# Tuning a helical minibinder against an Amycolatopsis DUF6292 protein

The target is a DUF6292 domain-containing protein from Amycolatopsis, possibly just one domain of it: MTLASDPHLDLDFALDNGLRAYALAVSAAVGTGWEACSVDSGTPMTAYIAVDGSVPGHDACDVALLWHEDRGWAVVLETPSGEDLTLARLGGPVVAAPEAVAGFLAAVRSGTRPAARPVVPSSSVELAAELGAYQGDPLP

The starting design is a 70-residue minibinder with two helices: NLKKLFRRAARAIRHGFDSLQKSAAKNADDEEEKELLKKKFQRLIDHINLLEKVFKKEKEEEEEEEEEEQ

Predicted starting complex, target first:
């Protein structure tokens, strides 16, 4: 197998491009942009979005969104000591609609701690398709 | 609000750097792992370069406003 035709490298590039596009879409929905995003298309795939503001009762902590390919989105508190504390998990589909993530964040910011729904997992093939849908215009 | 933009960016870069450090700490002599590490590092550099462009544009706008007031 040559490097140019290695299927694992082709899938890795597709996942990276899709994850970047997805993270950007979510960041736009929560009122930020590319500057707030960090993605890691390794194993496991993860994404990070910095958001503004605080959560009631934790005004000394920054708030972020974390995404994991196995667990979906979570709201976390970034503590002054450097430890992250998971405050709430969205649950449901791993590749949640950006608007659903925005609503989840708004609920947590209002002081609500939504109960996590069971995670609906996605296989590697499903993730590639779901994330790839965010990369721009589909072919006719 | 430029201050919030830069603060979000700094937090994202720090998160990416922490991820890079964790990858390096688990480092094996695997060529695929080295290539992934180079890719992660390059993405941090690109992020910083884009922020420098935003900062330079904002500084030019401030200088233009000061000249107009003088």
């Amino acid at each position: 197998m040559t490097l140019a035709s290695d299927p694992h490298l082709d899938l890795d590039f597709a996942l990276d491009n899709g994850l970047r596009a997805y993270a950007l879409a979510v960041s736009a929905a929560v009122g930020t942009g590319w500057e707030a995003c960090s993605v890691d298309s390794g194993t496991p795939m993860t994404a990070y979005i910095a958001v503004d503001g605080s959560v009631p009762g934790h005004d000394a902590c920054d708030v972020a969104l974390l995404w994991h390919e196995d667990r979906g989105w979570a709201v976390v508190l970034e503590t002054p000591s450097g430890e992250d504390l998971t405050l709430a998990r969205l649950g449901g589909p791993v590749v949640a609609a950006p608007e659903a993530v925005a609503g989840f964040l708004a609920a947590v910011r209002s002081g609500t701690r939504p109960a996590a729904r069971p995670v609906v997992p996605s296989s590697s093939v499903e993730l590639a398709a779901e994330l790839g849908a965010y990369q721009g215009d589909p072919l006719p | 609000n430029l201050k919030k933009l830069f603060r979000r960016a700094a937090r994202a870069i720090r998160h990416g750097f922490d991820s890079l450090q964790k990858s390096a700490a688990k480092n094996a002599d695997d060529e695929e792992e080295k290539e992934l590490l180079k890719k992660k590092f390059q993405r941090l550099i690109d992020h910083i370069n884009l922020l420098e462009k935003v900062f330079k544009k904002e500084k030019e706008e401030e200088e233009e406003e000061e000249e107009e007031e003088q």

The site on the target includes a helical stretch (W34, E35, A36), strand residues such as C37, D40, Y48, A50, D62 and E78, and loop residues such as T32, V51 and D52. D16 and R20 sit in another helical segment. The surface is largely acidic, with nonpolar patches between the charges.

The structures and outcomes here all come from computational prediction, and none is measured in a lab. Each step mutates the reference, meaning the best design so far, and is compared with it.

## 1. What does A9N/K39L do?

A9N/K39L is predicted to impair binding. In the binder's first helix, N9 rests against target E35 much as alanine does. In the second, leucine cannot keep K39's salt bridge to target D16. The lost charge pair may matter, but so may the larger residue at position 9. The starting design stays the reference.

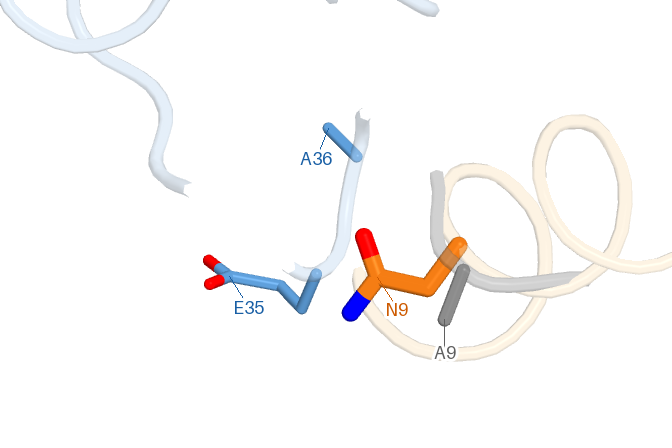
A9N beside target E35 and A36, with the old side chain in gray, the new one in orange and target residues in blue. Dashes in these pictures mark polar contacts in a single prediction; the description keeps to bonds found in a majority of the models.

## 2. How does H15L/R43D fare?

The variant underperforms badly in silico and has no reliable placement on the target. In the reference, binder H15 lies against target Y48, and binder R43 pairs with target D16 despite the like charge of target R20 nearby. An aspartate could repel D16, though losing the histidine ring may also contribute.

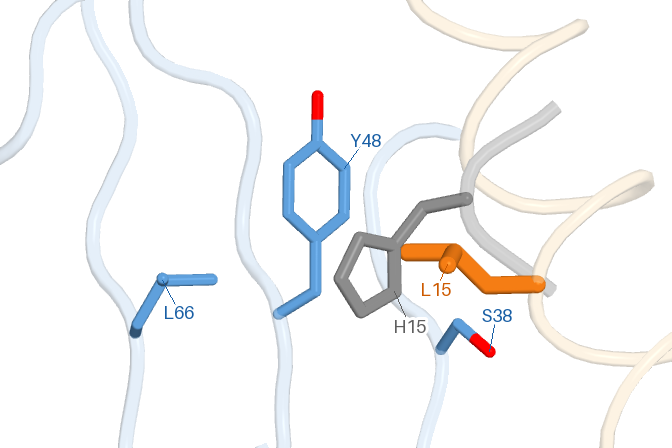
H15L with target S38, Y48 and L66.

## 3. What comes of S23Q/H47K?

S23Q/H47K is predicted to improve binding and becomes the reference. Binder S23 has no lasting contact, while the longer Q23 hydrogen-bonds to target D40, and binder S19 gives up its own bond there.

On the second helix, H47 bonds to the backbone of target E35, whereas K47 also reaches the backbone of W34 and C37. A flexible chain ending in an amine is well suited to a cluster of carbonyl oxygens. Either mutation, or both, could supply the gain.

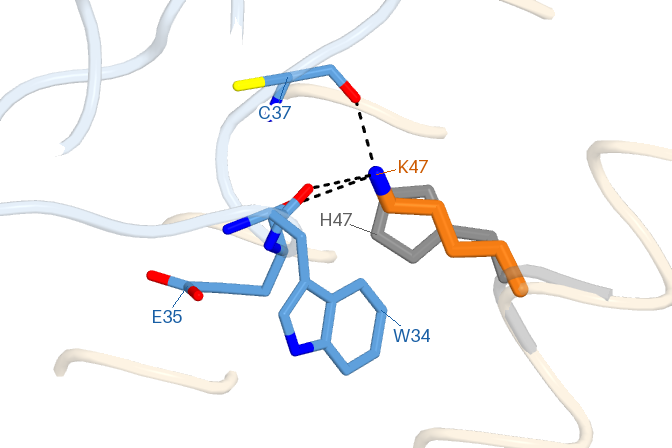
H47K with target W34, E35 and C37.

## 4. Where does K47W/E65T lead?

Predicted affinity decreases sharply, and the modelled binding mode becomes uncertain. Binder E65 has no regular contact with the target, so suspicion falls on position 47. A bulky, rigid indole is unlikely to reproduce lysine's bonds to the target backbone.

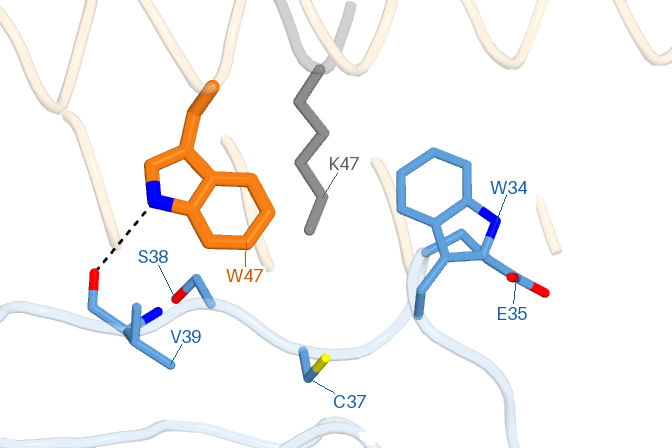
K47W with target W34, E35, C37, S38 and V39.

## 5. What happens with R8Y/R11H?

This pair is expected to hurt a great deal, and no dependable complex emerges. Both arginines are on the binder's first helix. R8 forms salt bridges with target E35 and D52, while R11 pairs with target D62 and E78 and bonds to the backbone of V51 and V63. Tyrosine and histidine probably lack the charge and flexible reach for this network.

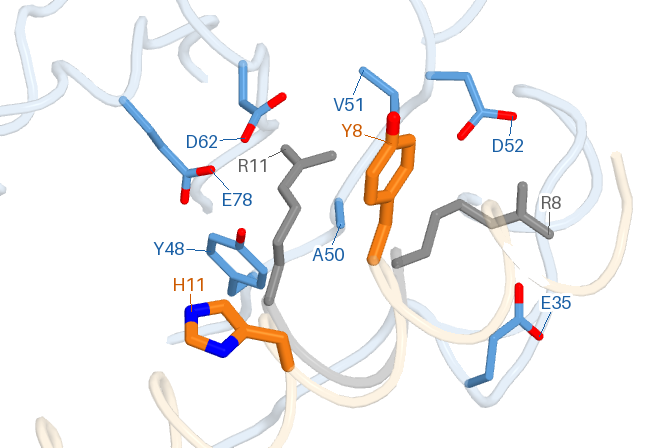
R8Y/R11H overlaid on the reference pose, with target E35, Y48, A50, V51, D52, D62 and E78.

## 6. How does A12T/L51E compare?

A12T/L51E is predicted to bind far more weakly, with no trustworthy docked position. In the reference, binder A12 nestles against target A36, C37 and Y48, and binder L51 leans on target W34. Threonine may crowd the first spot, and glutamate would put a charge on the second, nonpolar one.

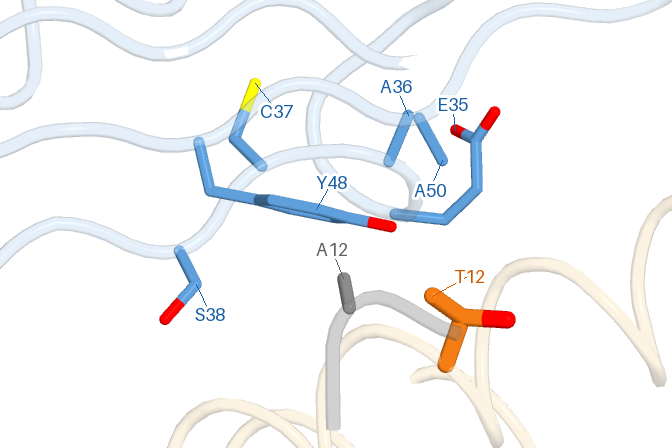
A12T overlaid on the reference pose, with target E35, A36, C37, S38, Y48 and A50.

## 7. What is the effect of L5N/A9K?

The pair is predicted to impair binding severely. Both new side chains still touch target E35, but K9 forms no salt bridge with it. The losses appear on the binder's second helix: K40 and R43 drop their salt bridges to target D40 and D16, and K47 its backbone bond to target W34. The local contacts do not explain these distant changes.

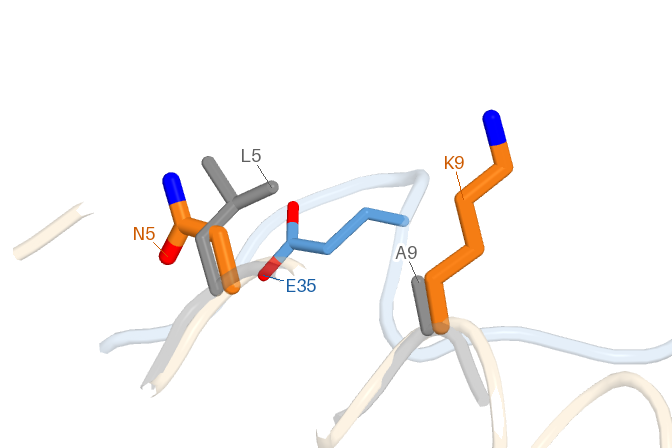
L5N/A9K beside target E35.

## 8. What does R8K/L50V change?

Predicted affinity falls steeply with R8K/L50V. Binder K8 keeps the salt bridge to target D52 and hydrogen-bonds to target T32, but loses target E35. The shorter V50 no longer holds onto target W34. The binder shifts, shedding polar contacts with target D40 and D16. Keeping the charge at position 8 is not enough here, although valine may share the blame.

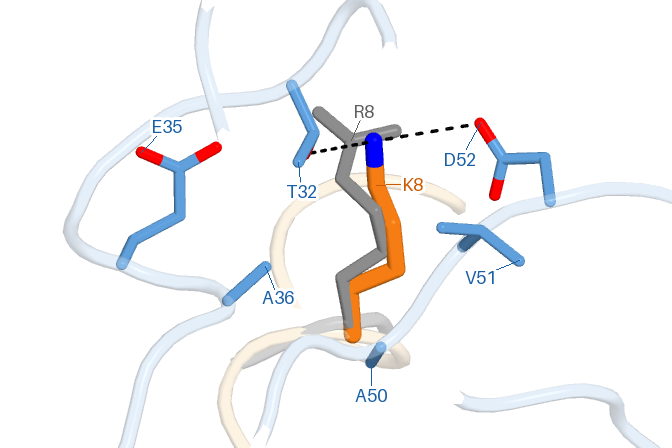
R8K with target T32, E35, A36, A50, V51 and D52.

## 9. How does R43V/K47I turn out?

It underperforms the reference by a wide margin in silico. Neither branched, nonpolar side chain stays in contact with the target, so the salt bridge to target D16 and the backbone bonds around target E35 vanish. Binder L50 and L51 also leave target W34. Binder S19 regains its bond to target D40, but the second helix appears to have lost its grip.

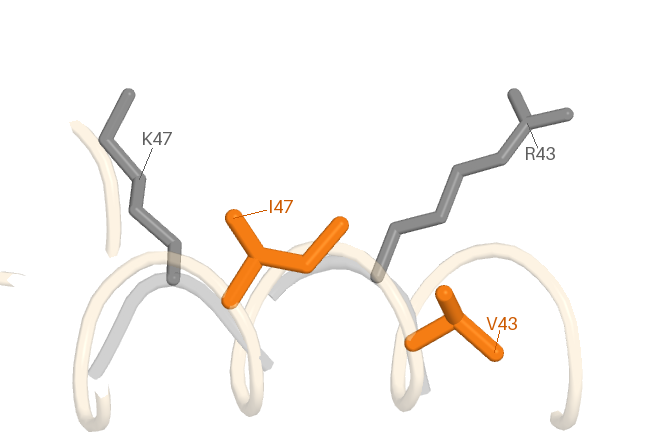
R43V/K47I, with the reference binder overlaid on the new pose and no target residue close enough to draw.

## 10. What follows from R11N/L50W?

This variant is predicted to bind more weakly. Binder N11 hydrogen-bonds to target D62, but the short, neutral amide replaces neither arginine's salt bridges nor its backbone bonds. Binder W50 still meets target W34, while neighboring L51 loses that contact. The thinner network at position 11 is a likely cause, though it is not tested alone.

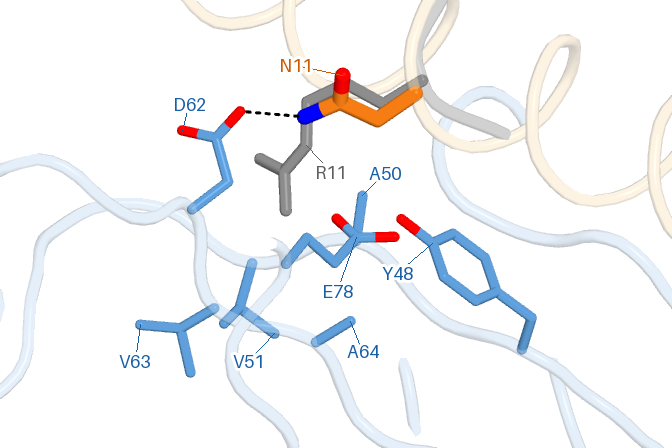
R11N with target Y48, A50, V51, D62, V63, A64 and E78.

## 11. What does A9G/S19L bring?

Predicted affinity increases, and A9G/S19L becomes the reference. Binder S19 only grazes target D40, whereas L19 settles against it, and binder R43 now also rests on target R20. G9 pulls back to a faint touch on target E35. Leucine may fill spare room and favor the helix, while glycine may ease a close approach, but their shares cannot be separated.

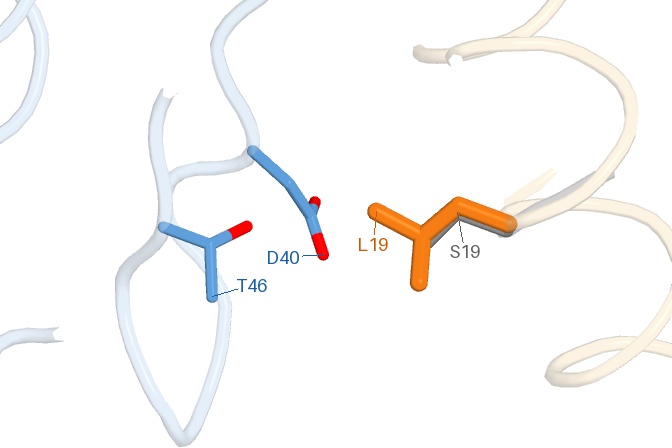
S19L with target D40 and T46.

## 12. Does Q21T/K38G make a difference?

Predicted binding is essentially unchanged. Neither binder position engages the target before or after, and the loss of binder A12's contact with target C37 carries no evident cost. The reference stays.

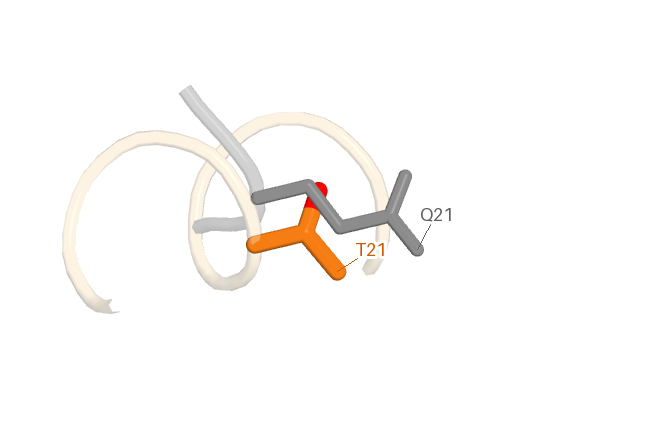
Q21T, with no target residue close enough to draw.

## 13. And what about E58K/E69D?

The variant performs about level with the reference in silico and is not kept. Both positions lie late in the binder's second helix, without lasting target contacts. That probably explains why even a charge reversal goes unnoticed.

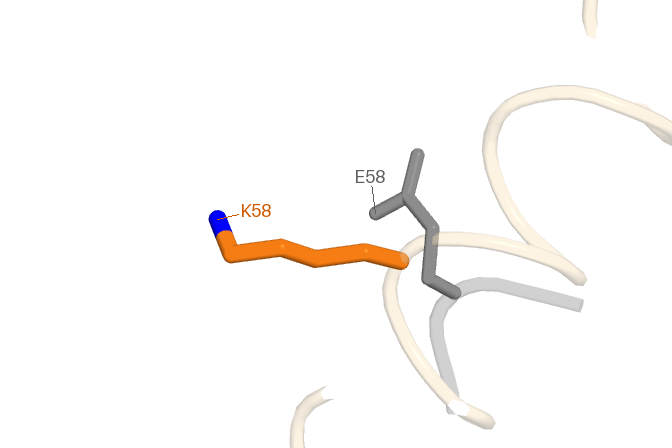
E58K, with no target residue near enough to show.

## 14. How does G9P/A12I perform?

G9P/A12I is expected to hurt substantially, and its position on the target cannot be predicted with confidence. Proline at binder position 9 probably disrupts the first helix. Isoleucine, branched like the threonine of step 6, may not fit where alanine meets target A36, C37 and Y48.

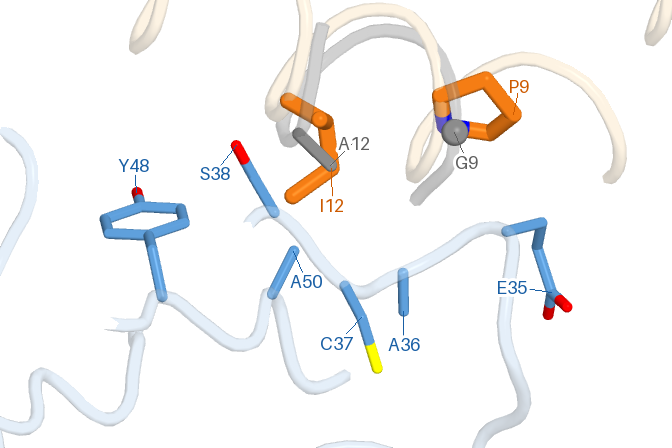
G9P/A12I with target E35, A36, C37, S38, Y48 and A50.

## 15. What results from R8Q/L50R?

The design is predicted to bind more weakly. Binder Q8 hydrogen-bonds to target D52 and stays against target A36 and A50, but arginine's salt bridges are gone. Binder R50 keeps leucine's contact with target W34 while losing the one with P140. Binder K4 gains a salt bridge to target D52, which may partly compensate.

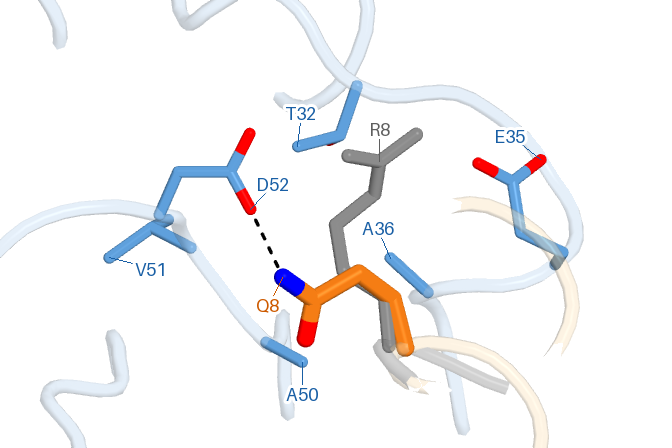
R8Q with target T32, E35, A36, A50, V51 and D52.

## 16. What does K4H/R11M do?

Predicted affinity decreases markedly. Binder H4 only brushes target D52, where lysine rests against it. Binder M11 keeps arginine's contact with target A50 and D62 but none of its polar bonds. The binder moves, with A12 leaving target Y48 and K47 losing its bond to the target E35 backbone. As in steps 5 and 10, arginine's charged tip seems hard to replace.

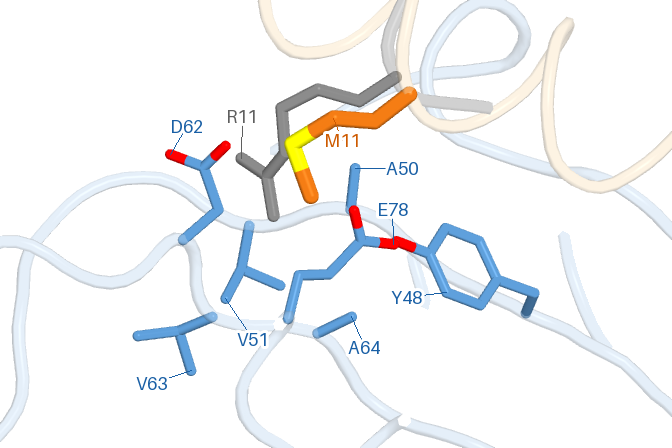
R11M with target Y48, A50, V51, D62, V63, A64 and E78.

## What this target wants from a binder

The best design carries A9G/S19L/S23Q/H47K, from steps 3 and 11: NLKKLFRRGARAIRHGFDLLQKQAAKNADDEEEKELLKKKFQRLIDKINLLEKVFKKEKEEEEEEEEEEQ

It is predicted to bind far more tightly than the starting design, with a confidently modelled interface.

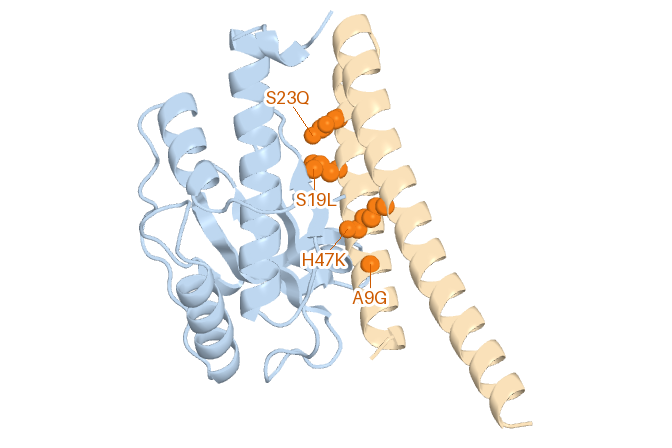
The final complex, with the target in pale blue, the binder in pale orange and the side chains that differ from the start as orange spheres.

Because the mutations come in pairs, preferences at single positions are inferences. On the binder's first helix, the predictions favor arginine at 8 and 11, spanning target E35 and D52 on one side and D62 and E78 on the other. They favor small residues at 9 and 12, with H15 against target Y48, and L19 and Q23 at target D40.

On the binder's second helix, they favor lysine at 47 for the backbone of target W34, E35 and C37, arginine at 43 for target D16, and leucines at 50 and 51 against target W34. Binder positions 21, 38, 58 and 69 appear tolerant.

The predictions argue against replacing either key arginine, enlarging positions 9 or 12, putting nonpolar residues at 47, or adding negative charge at 43 or 51. Overall, they favor long, positive side chains for the target's acids and backbone oxygens, with small ones where the first helix comes closest.